Tuning an antibody against a bacterial DUF2442 protein

A glycine, the one residue with no side chain, sits among the strands and loops of our site on a bacterial DUF2442 domain-containing protein. Every structure and outcome here is computed, with nothing measured in a lab.

The target sequence: MNPRVKAVKPNPDYTITLVFTNGEVKRFDVKPYLHVGIFRQLKDKSIFNSVKPFLGSVQWEHGQDFCPDTLYMDSVPEAA

The starting antibody Fv: VH: EVQLVQSGPELKKPGASVKVSCKASGYNITSYLLNWVRQAPGQGLEWMGWIVSKAVDATYADDFKGRFVFSLDTSVSTAYLQISSLKAEDTAVYYCERLSVVSNWGQGTLVTVSS VL: DIQVTQSPSSLSASVGDRVTITCITSTDVSNEVNWYQQKPGKVPKLLISGASSLVPGVPSRFSGSGSGTDFTLTISSLQPEDVATYYCLQNSTERSTFGQGTKVEIK

A model of the two together, with the target as the first chain:
């Protein structure tokens, strides 16, 4: 079972920094989704910055979320 | 091999400040959160909070909001714990810990605060 | 913050005894409880993550169980080198909490 999200921080470049329950810190790129369905709303920085942890994943204020496994598998380790 | 090497023991007077360092090697410190844990003499472990490099937004347990500040300098792979306005009850061993599938601990730094 | 209550505070047992330590959280933490061992004069060591996952290299006499609010660490046959203080840690949210610890001694 993949680690779950315990904390999230939105970044100015439409990425999110994720802290997982196993201590890993990874970055997930939201930009590919910004033209898709309800994710179009995330272009608004006030909405993008609303992201918070939710049920082992993340959720934005209008209900946008990702599968927890997608967040873990498609994110990359934070670089120095 | 992952190592966390902390600075040496400190003897301080009440009201002073102290800065404990935790130098990491064997891994990329931006890719794992770093916990700070306190253990007063003869007492149990207290989780103080954690820091991640990119966010610099540290998370603190309620009892450690205020006088305790975590920071990170990625250019030298070193985390810091600064304690201001030291009190006698701050006397403890302070540990840094990398949380992962296995847990890696620094050797601890004894801070003694006495008149 | 989530409160974590560990019991007993201390125990004495004979070599070969089964030892059970419990950890109760004030709210549902799913399986997000870790168990640590701290031998006298040593730094803590992770034994079990995610309530029941044994860390590689930890002897198989250690096991963990539970979910939700009630968690148990079991030592199936206590050995002299198991003299230590054991801590549970809930790690389900941004903020973590240690139990107060259980000191295990040999009679």
């Amino acid at each position: 079972m993949n680690p779950r999200v315990k904390a999230v921080k939105p970044n100015p470049d439409y990425t999110i920094t994720l802290v997982f329950t196993n201590g890993e810190v990874k970055r997930f790129d939201v930009k590919p989704y910004l033209h898709v369905g309800i994710f179009r709303q995330l272009k608004d920085k006030s909405i993008f910055n609303s992201v918070k942890p939710f049920l082992g994943s993340v959720q934005w204020e209008h209900g946008q979320d990702f599968c927890p496994d997608t967040l873990y598998m498609d994110s990359v380790p934070e670089a120095a | 091999e992952v190592q966390l090497v902390q600075s040496g023991p400190e003897l301080k007077k009440p009201g002073a400040s102290v800065k404990v360092s935790c130098k990491a090697s064997g891994y990329n410190i931006t890719s794992y959160l770093l916990n700070w844990v306190r253990q007063a003499p003869g007492q149990g472990l207290e989780w103080m909070g954690w820091i991640v490099s990119k966010a610099v937004d540290a998370t603190y347990a309620d009892d450690f909001k205020g006088r305790f500040v975590f920071s990170l300098d990625t250019s030298v792979s070193t985390a810091y714990l600064q304690i201001s306005s030291l009190k006698a009850e701050d006397t403890a061993v302070y540990y840094c810990e990398r949380l992962s599938v296995v847990s890696n601990w620094g050797q601890g730094t004894l801070v003694t605060v006495s008149s | 913050d989530i409160q974590v209550t560990q019991s007993p505070s201390s125990l004495s047992a004979s070599v070969g005894d089964r030892v059970t330590i419990t950890c109760i959280t004030s709210t549902d933490v799913s399986n997000e409880v870790n168990w640590y061992q701290q031998k006298p004069g040593k730094v803590p060591k992770l034994l079990i993550s995610g309530a029941s996952s044994l860390v590689p290299g930890v002897p198989s006499r250690f096991s963990g169980s539970g979910s939700g609010t009630d968690f148990t660490l079991t030592i199936s046959s206590l050995q002299p080198e198991d003299v230590a203080t054991y801590y549970c840690l809930q790690n389900s949210t941004e903020r973590s909490t240690f139990g107060q610890g259980t000191k295990v001694e040999i009679k």

Binder residues are marked HC (heavy chain) or LC (light chain) and numbered sequentially along each chain; unmarked residues belong to the target. Each trial edits the template, meaning the best design so far.

HC Y32, in CDR-H1, rests against target E24. Is it true that HC Y32N would impair recognition of the target?

Prediction: True, modelled recognition is impaired. Asparagine only grazes G23, E24 and V25, and the neighbouring HC T30 and HC S31 lose their hydrogen bonds to the E78 backbone. New packing elsewhere does not compensate, which suggests that the ring helps hold this loop in place.

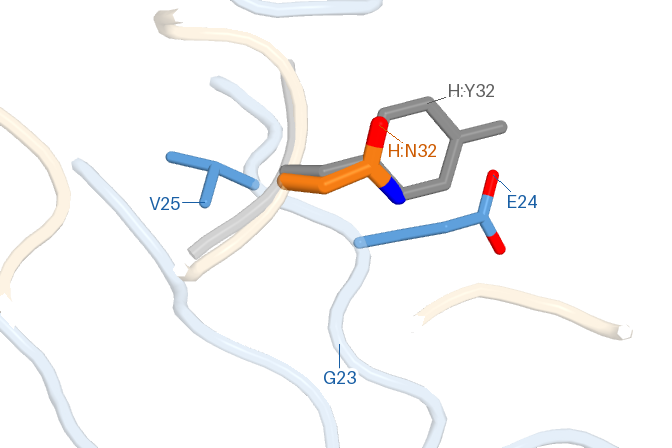
HC Y32N near G23, E24 and V25, with the old side chain gray, the new one orange and target residues blue. Only one of the repeated predictions is pictured each time, with dashes for its possible hydrogen bonds; a bond that most other predictions lack is treated as absent in the text.

LC E32, in CDR-L1, lies against target T21. Would LC E32H be a step backward for this binder?

Prediction: Yes, computed binding worsens. The variant cannot be placed reliably on the target, so there are no contacts to explain the loss.

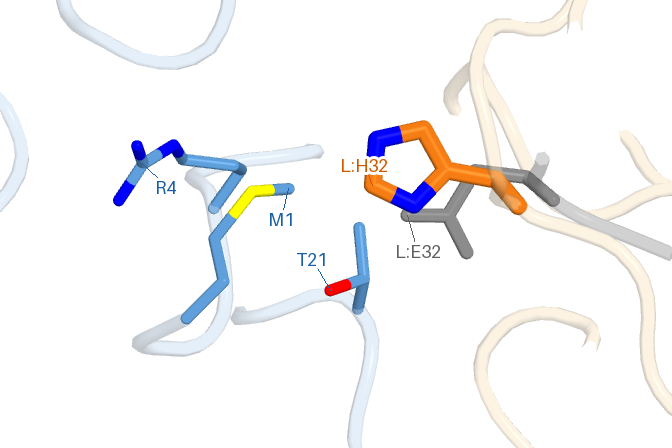
LC E32H with target M1, R4 and T21.

HC T30, in CDR-H1, hydrogen bonds to the backbone of E78 and A80 in the target's tail and touches A79 and A80. What does HC T30I do to the strength of the complex?

Prediction: Nothing notable. Isoleucine has no hydroxyl for those bonds and instead leans on E78 and A79, perhaps an even trade.

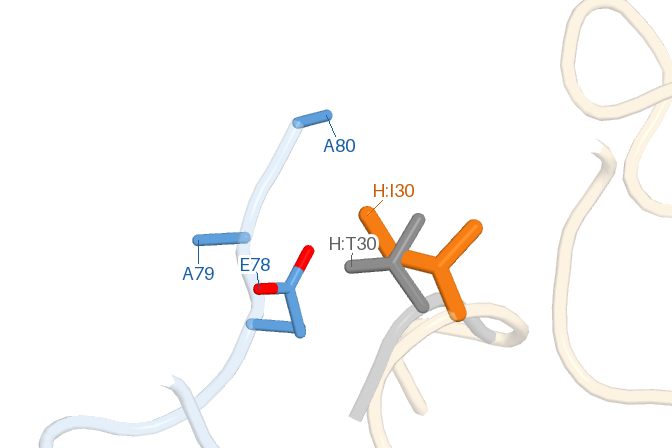
HC T30I with target E78, A79 and A80.

Return to LC E32 and its contact with T21. Is LC E32Y a good idea or a bad idea for binding?

Prediction: Neither, really; expected binding holds steady. Tyrosine keeps T21 and also reaches M1 and R4, while HC K54 gains a hydrogen bond to the A80 backbone and HC T30 leaves A79. Touching more of the target need not improve a design.

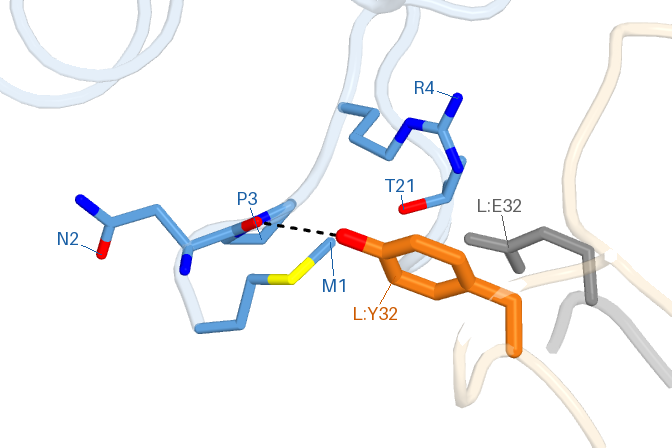
LC E32Y with target M1, N2, P3, R4 and T21.

HC L33, in CDR-H1, nestles against V19 and the site's glycine, G23, and shares a backbone hydrogen bond with G23. Is it true that HC L33H would impair recognition?

Prediction: True, and the computed loss is large. No trustworthy arrangement of the complex emerges. A polar ring probably suits the nonpolar surface around V19 much less well than leucine does.

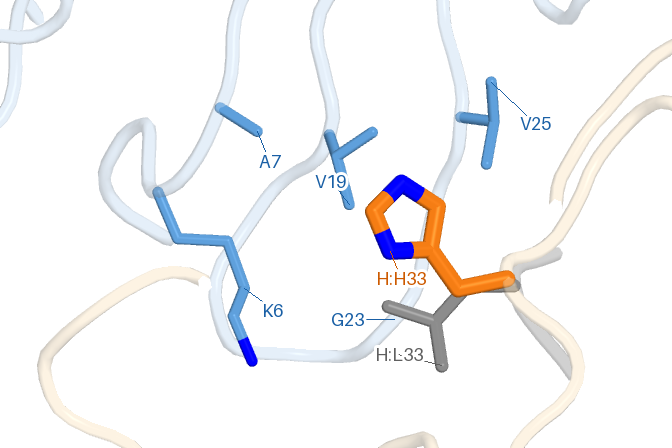
HC L33H laid onto the earlier design's pose, with target K6, A7, V19, G23 and V25.

LC E94, in CDR-L3, only brushes K6 and A7. Would LC E94K be a step backward?

Prediction: No, more like standing still. Lysine remains at the fringe of K6, and HC A55 picks up contact with T17. The position seems too loosely engaged for a charge reversal to matter.

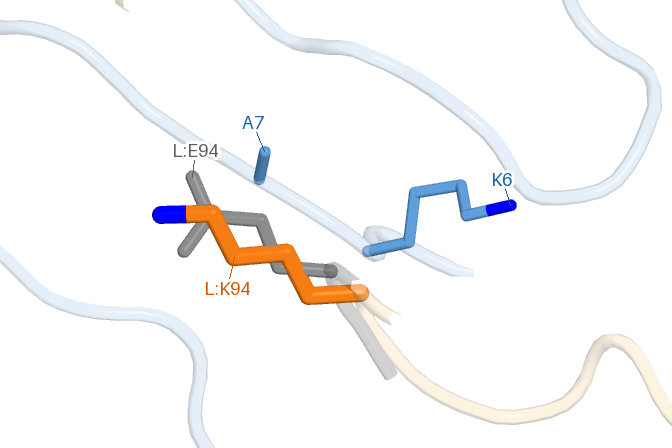
LC E94K with target K6 and A7.

In the same loop, LC S96 scarcely reaches K6. What does LC S96E do to the strength of the complex?

Prediction: It strengthens the modelled complex, and the edit enters the template. Glutamate forms a salt bridge with K6, and HC L33 now touches that lysine too. The likely reason is that the longer side chain brings a negative charge within reach of the target's positive one.

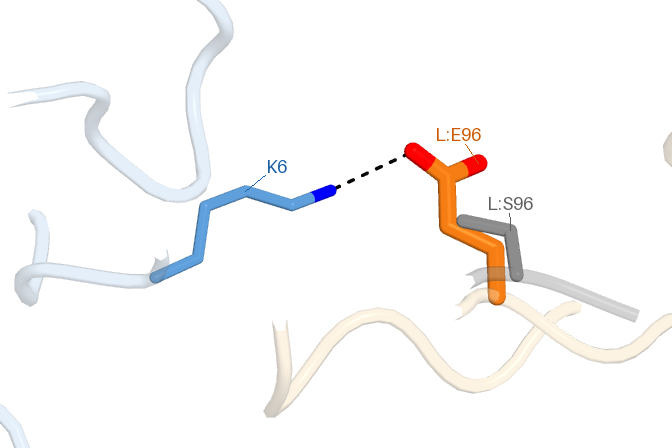
LC S96E with target K6.

HC L33 now contacts K6, V19 and G23 and retains its backbone bond to G23. Is HC L33F a good idea or a bad idea for binding?

Prediction: A bad idea; predicted binding drops. Phenylalanine keeps all those interactions, and HC Y32 adds contact with G23, so the contacts do not explain the result. Taken with histidine, it suggests that a flat, rigid ring fits here less well than branched leucine.

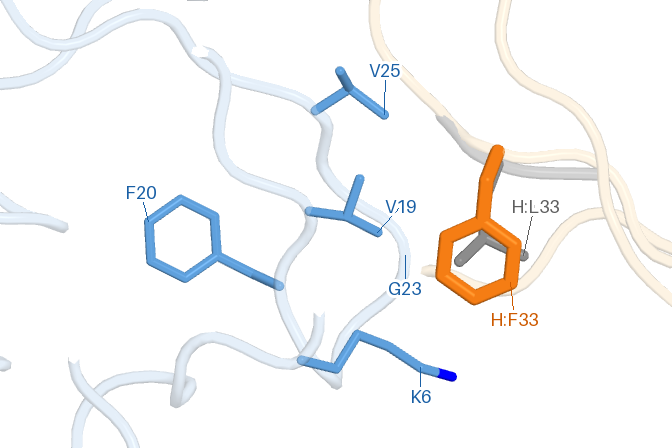
HC L33F with target K6, V19, F20, G23 and V25.

HC S31, in CDR-H1, pairs backbone to backbone with V25 and hydrogen bonds to the E78 backbone. Is it true that HC S31M would impair recognition?

Prediction: True, recognition is expected to suffer. Methionine preserves the V25 pairing but exchanges the E78 bond for contact with P77. Its long side chain may be awkward to accommodate beside the target's tail.

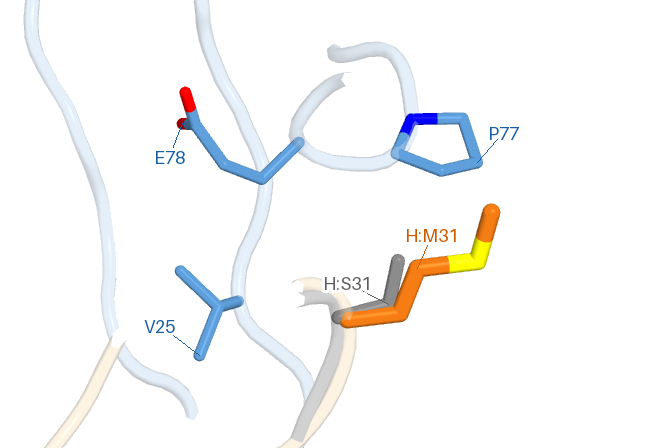
HC S31M with target V25, P77 and E78.

The template therefore still has HC S31, bonded to V25 and E78. Would HC S31D set this binder back?

Prediction: No, it stays about where it is. Aspartate keeps the V25 pairing, but both this position and HC T30 lose their bonds to E78, while HC Y32 gains contact with G23. A short side chain appears to be tolerated, even a charged one.

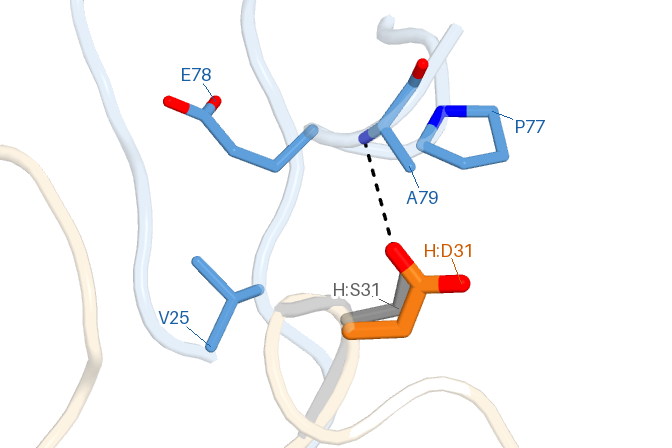
HC S31D with target V25, P77, E78 and A79.

Start again from HC S31 and its bonds to V25 and E78. What does HC S31T do to the strength of the complex?

Prediction: The computed complex is stronger, and the edit is carried forward. Threonine keeps the V25 pairing without bonding to E78; HC Y32 gains G23, and HC L99 loses N22. Aspartate also brings the G23 contact, so that alone cannot be the explanation. Small, neutral, branched threonine may steady the loop, and unlike aspartate it leaves the bond from HC T30 to E78 intact.

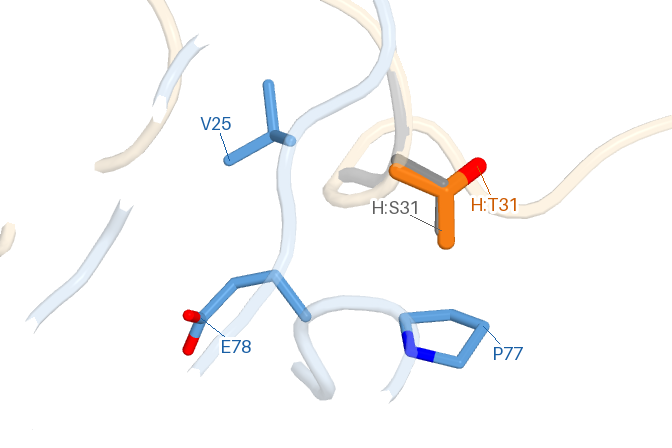
HC S31T with target V25, P77 and E78.

HC V56, in CDR-H2, sits against K9 and T17. Is HC V56I good or bad for binding?

Prediction: Neither; modelled binding holds steady, and valine stays. Isoleucine keeps K9 but loses T17, and HC D57 gives up its salt bridge with K9. Those particular interactions may contribute little.

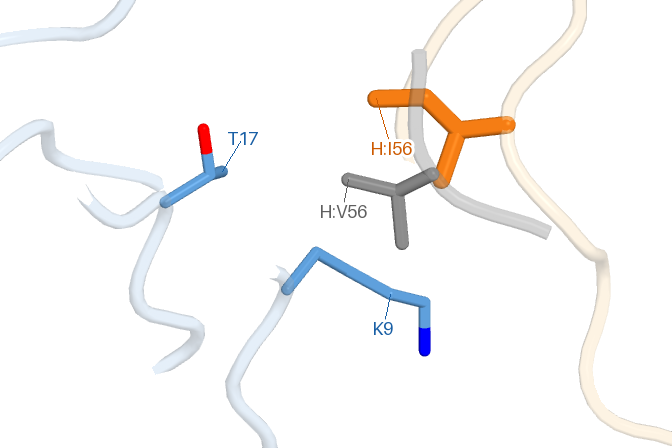
HC V56I with target K9 and T17.

HC V101, in CDR-H3, makes only glancing contact with N22. Is it true that HC V101D would impair recognition?

Prediction: Not true; predicted recognition improves, and the template takes the edit. Aspartate is just as marginal a partner for N22, so the contacts offer no explanation. An effect on loop shape or longer-range charge attraction is possible.

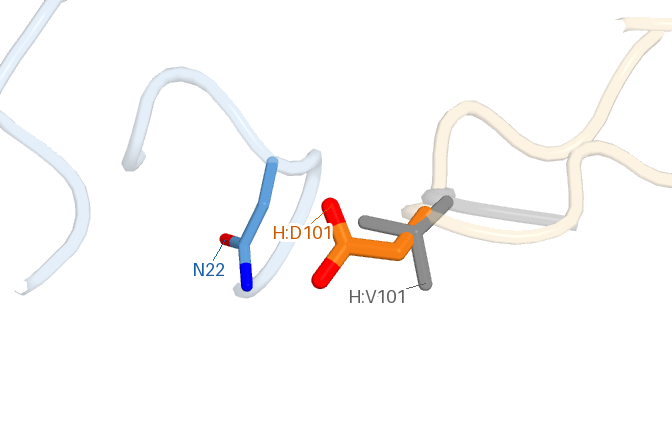
HC V101D with target N22.

HC S53, in CDR-H2, has no consistent contact with the target, while LC N91, in CDR-L3, hydrogen bonds to K6 and the T21 backbone. Would HC S53K together with LC N91V be a step backward?

Prediction: No, a step forward, and both edits join the template. HC K53 forms a salt bridge with E78, hydrogen bonds to the A79 backbone and lies along E78 and A80, although it also approaches the like charge of R27. LC V91 loses the T21 bond and holds K6 through its own backbone. Elsewhere, HC L99 regains N22 and LC E94 settles against A7. Securing the tail is a plausible benefit, but neither edit is tested alone, so neither can take the credit.

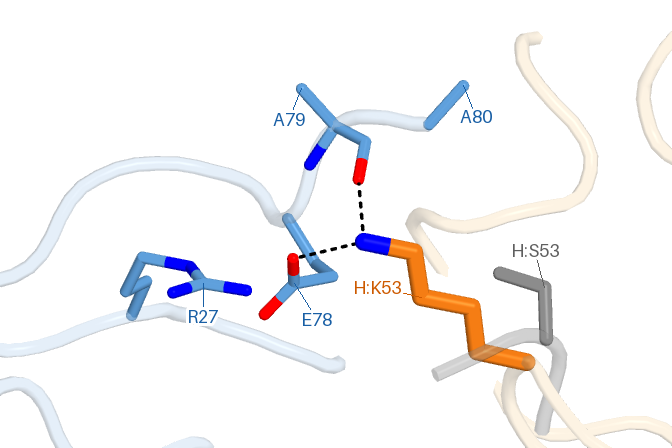
HC S53K with target R27, E78, A79 and A80.

In this template HC D57, in CDR-H2, touches K9 without a salt bridge. What does HC D57V do to the strength of the complex?

Prediction: It weakens the modelled complex, so aspartate stays. Valine still touches K9, which suggests that a negative charge near this lysine helps even without a close salt bridge.

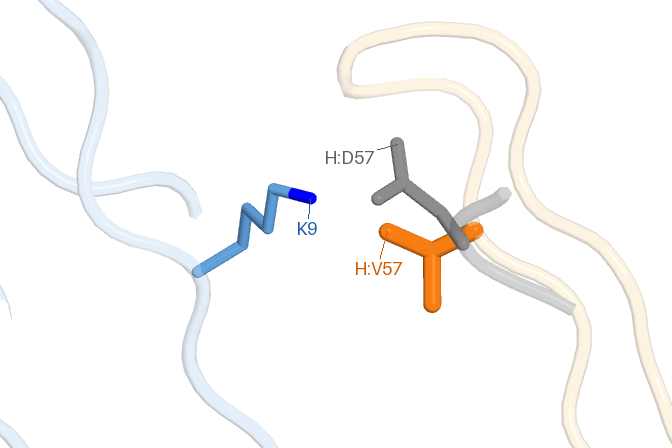
HC D57V with target K9.

The best design overall carries HC S31T, HC S53K, HC V101D, LC N91V and LC S96E. It is predicted to be far better than the start, and its interface is modelled with confidence.

Its sequence: VH: EVQLVQSGPELKKPGASVKVSCKASGYNITTYLLNWVRQAPGQGLEWMGWIVKKAVDATYADDFKGRFVFSLDTSVSTAYLQISSLKAEDTAVYYCERLSDVSNWGQGTLVTVSS VL: DIQVTQSPSSLSASVGDRVTITCITSTDVSNEVNWYQQKPGKVPKLLISGASSLVPGVPSRFSGSGSGTDFTLTISSLQPEDVATYYCLQVSTERETFGQGTKVEIK

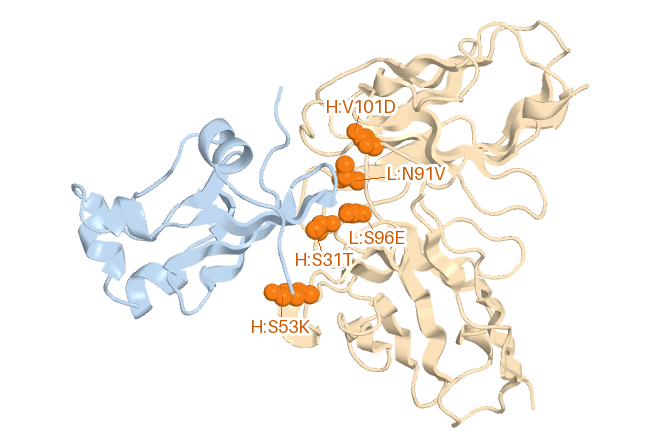
The whole final complex, with the target pale blue, the binder pale orange and side chains that differ from the start as orange spheres.

What, then, does this target want from a binder? The predictions favor a CDR-H1 whose backbone pairs with G23 and V25, with small threonine at HC 31, tyrosine at HC 32 against G23 and E24, and leucine at HC 33 against V19. HC W50, HC V52 and HC L99 add packing nearby, though no trial tests them.

Around that core, they favor acidic side chains facing the target's lysines: glutamate at LC 96 for K6 and aspartate at HC 57 for K9. They also favor aspartate at HC 101, for unclear reasons, and lysine at HC 53 reaching E78, at least when paired with valine at LC 91. They disfavor asparagine at HC 32, methionine at HC 31, valine at HC 57, histidine at LC 32 and a ring at HC 33, above all a polar one.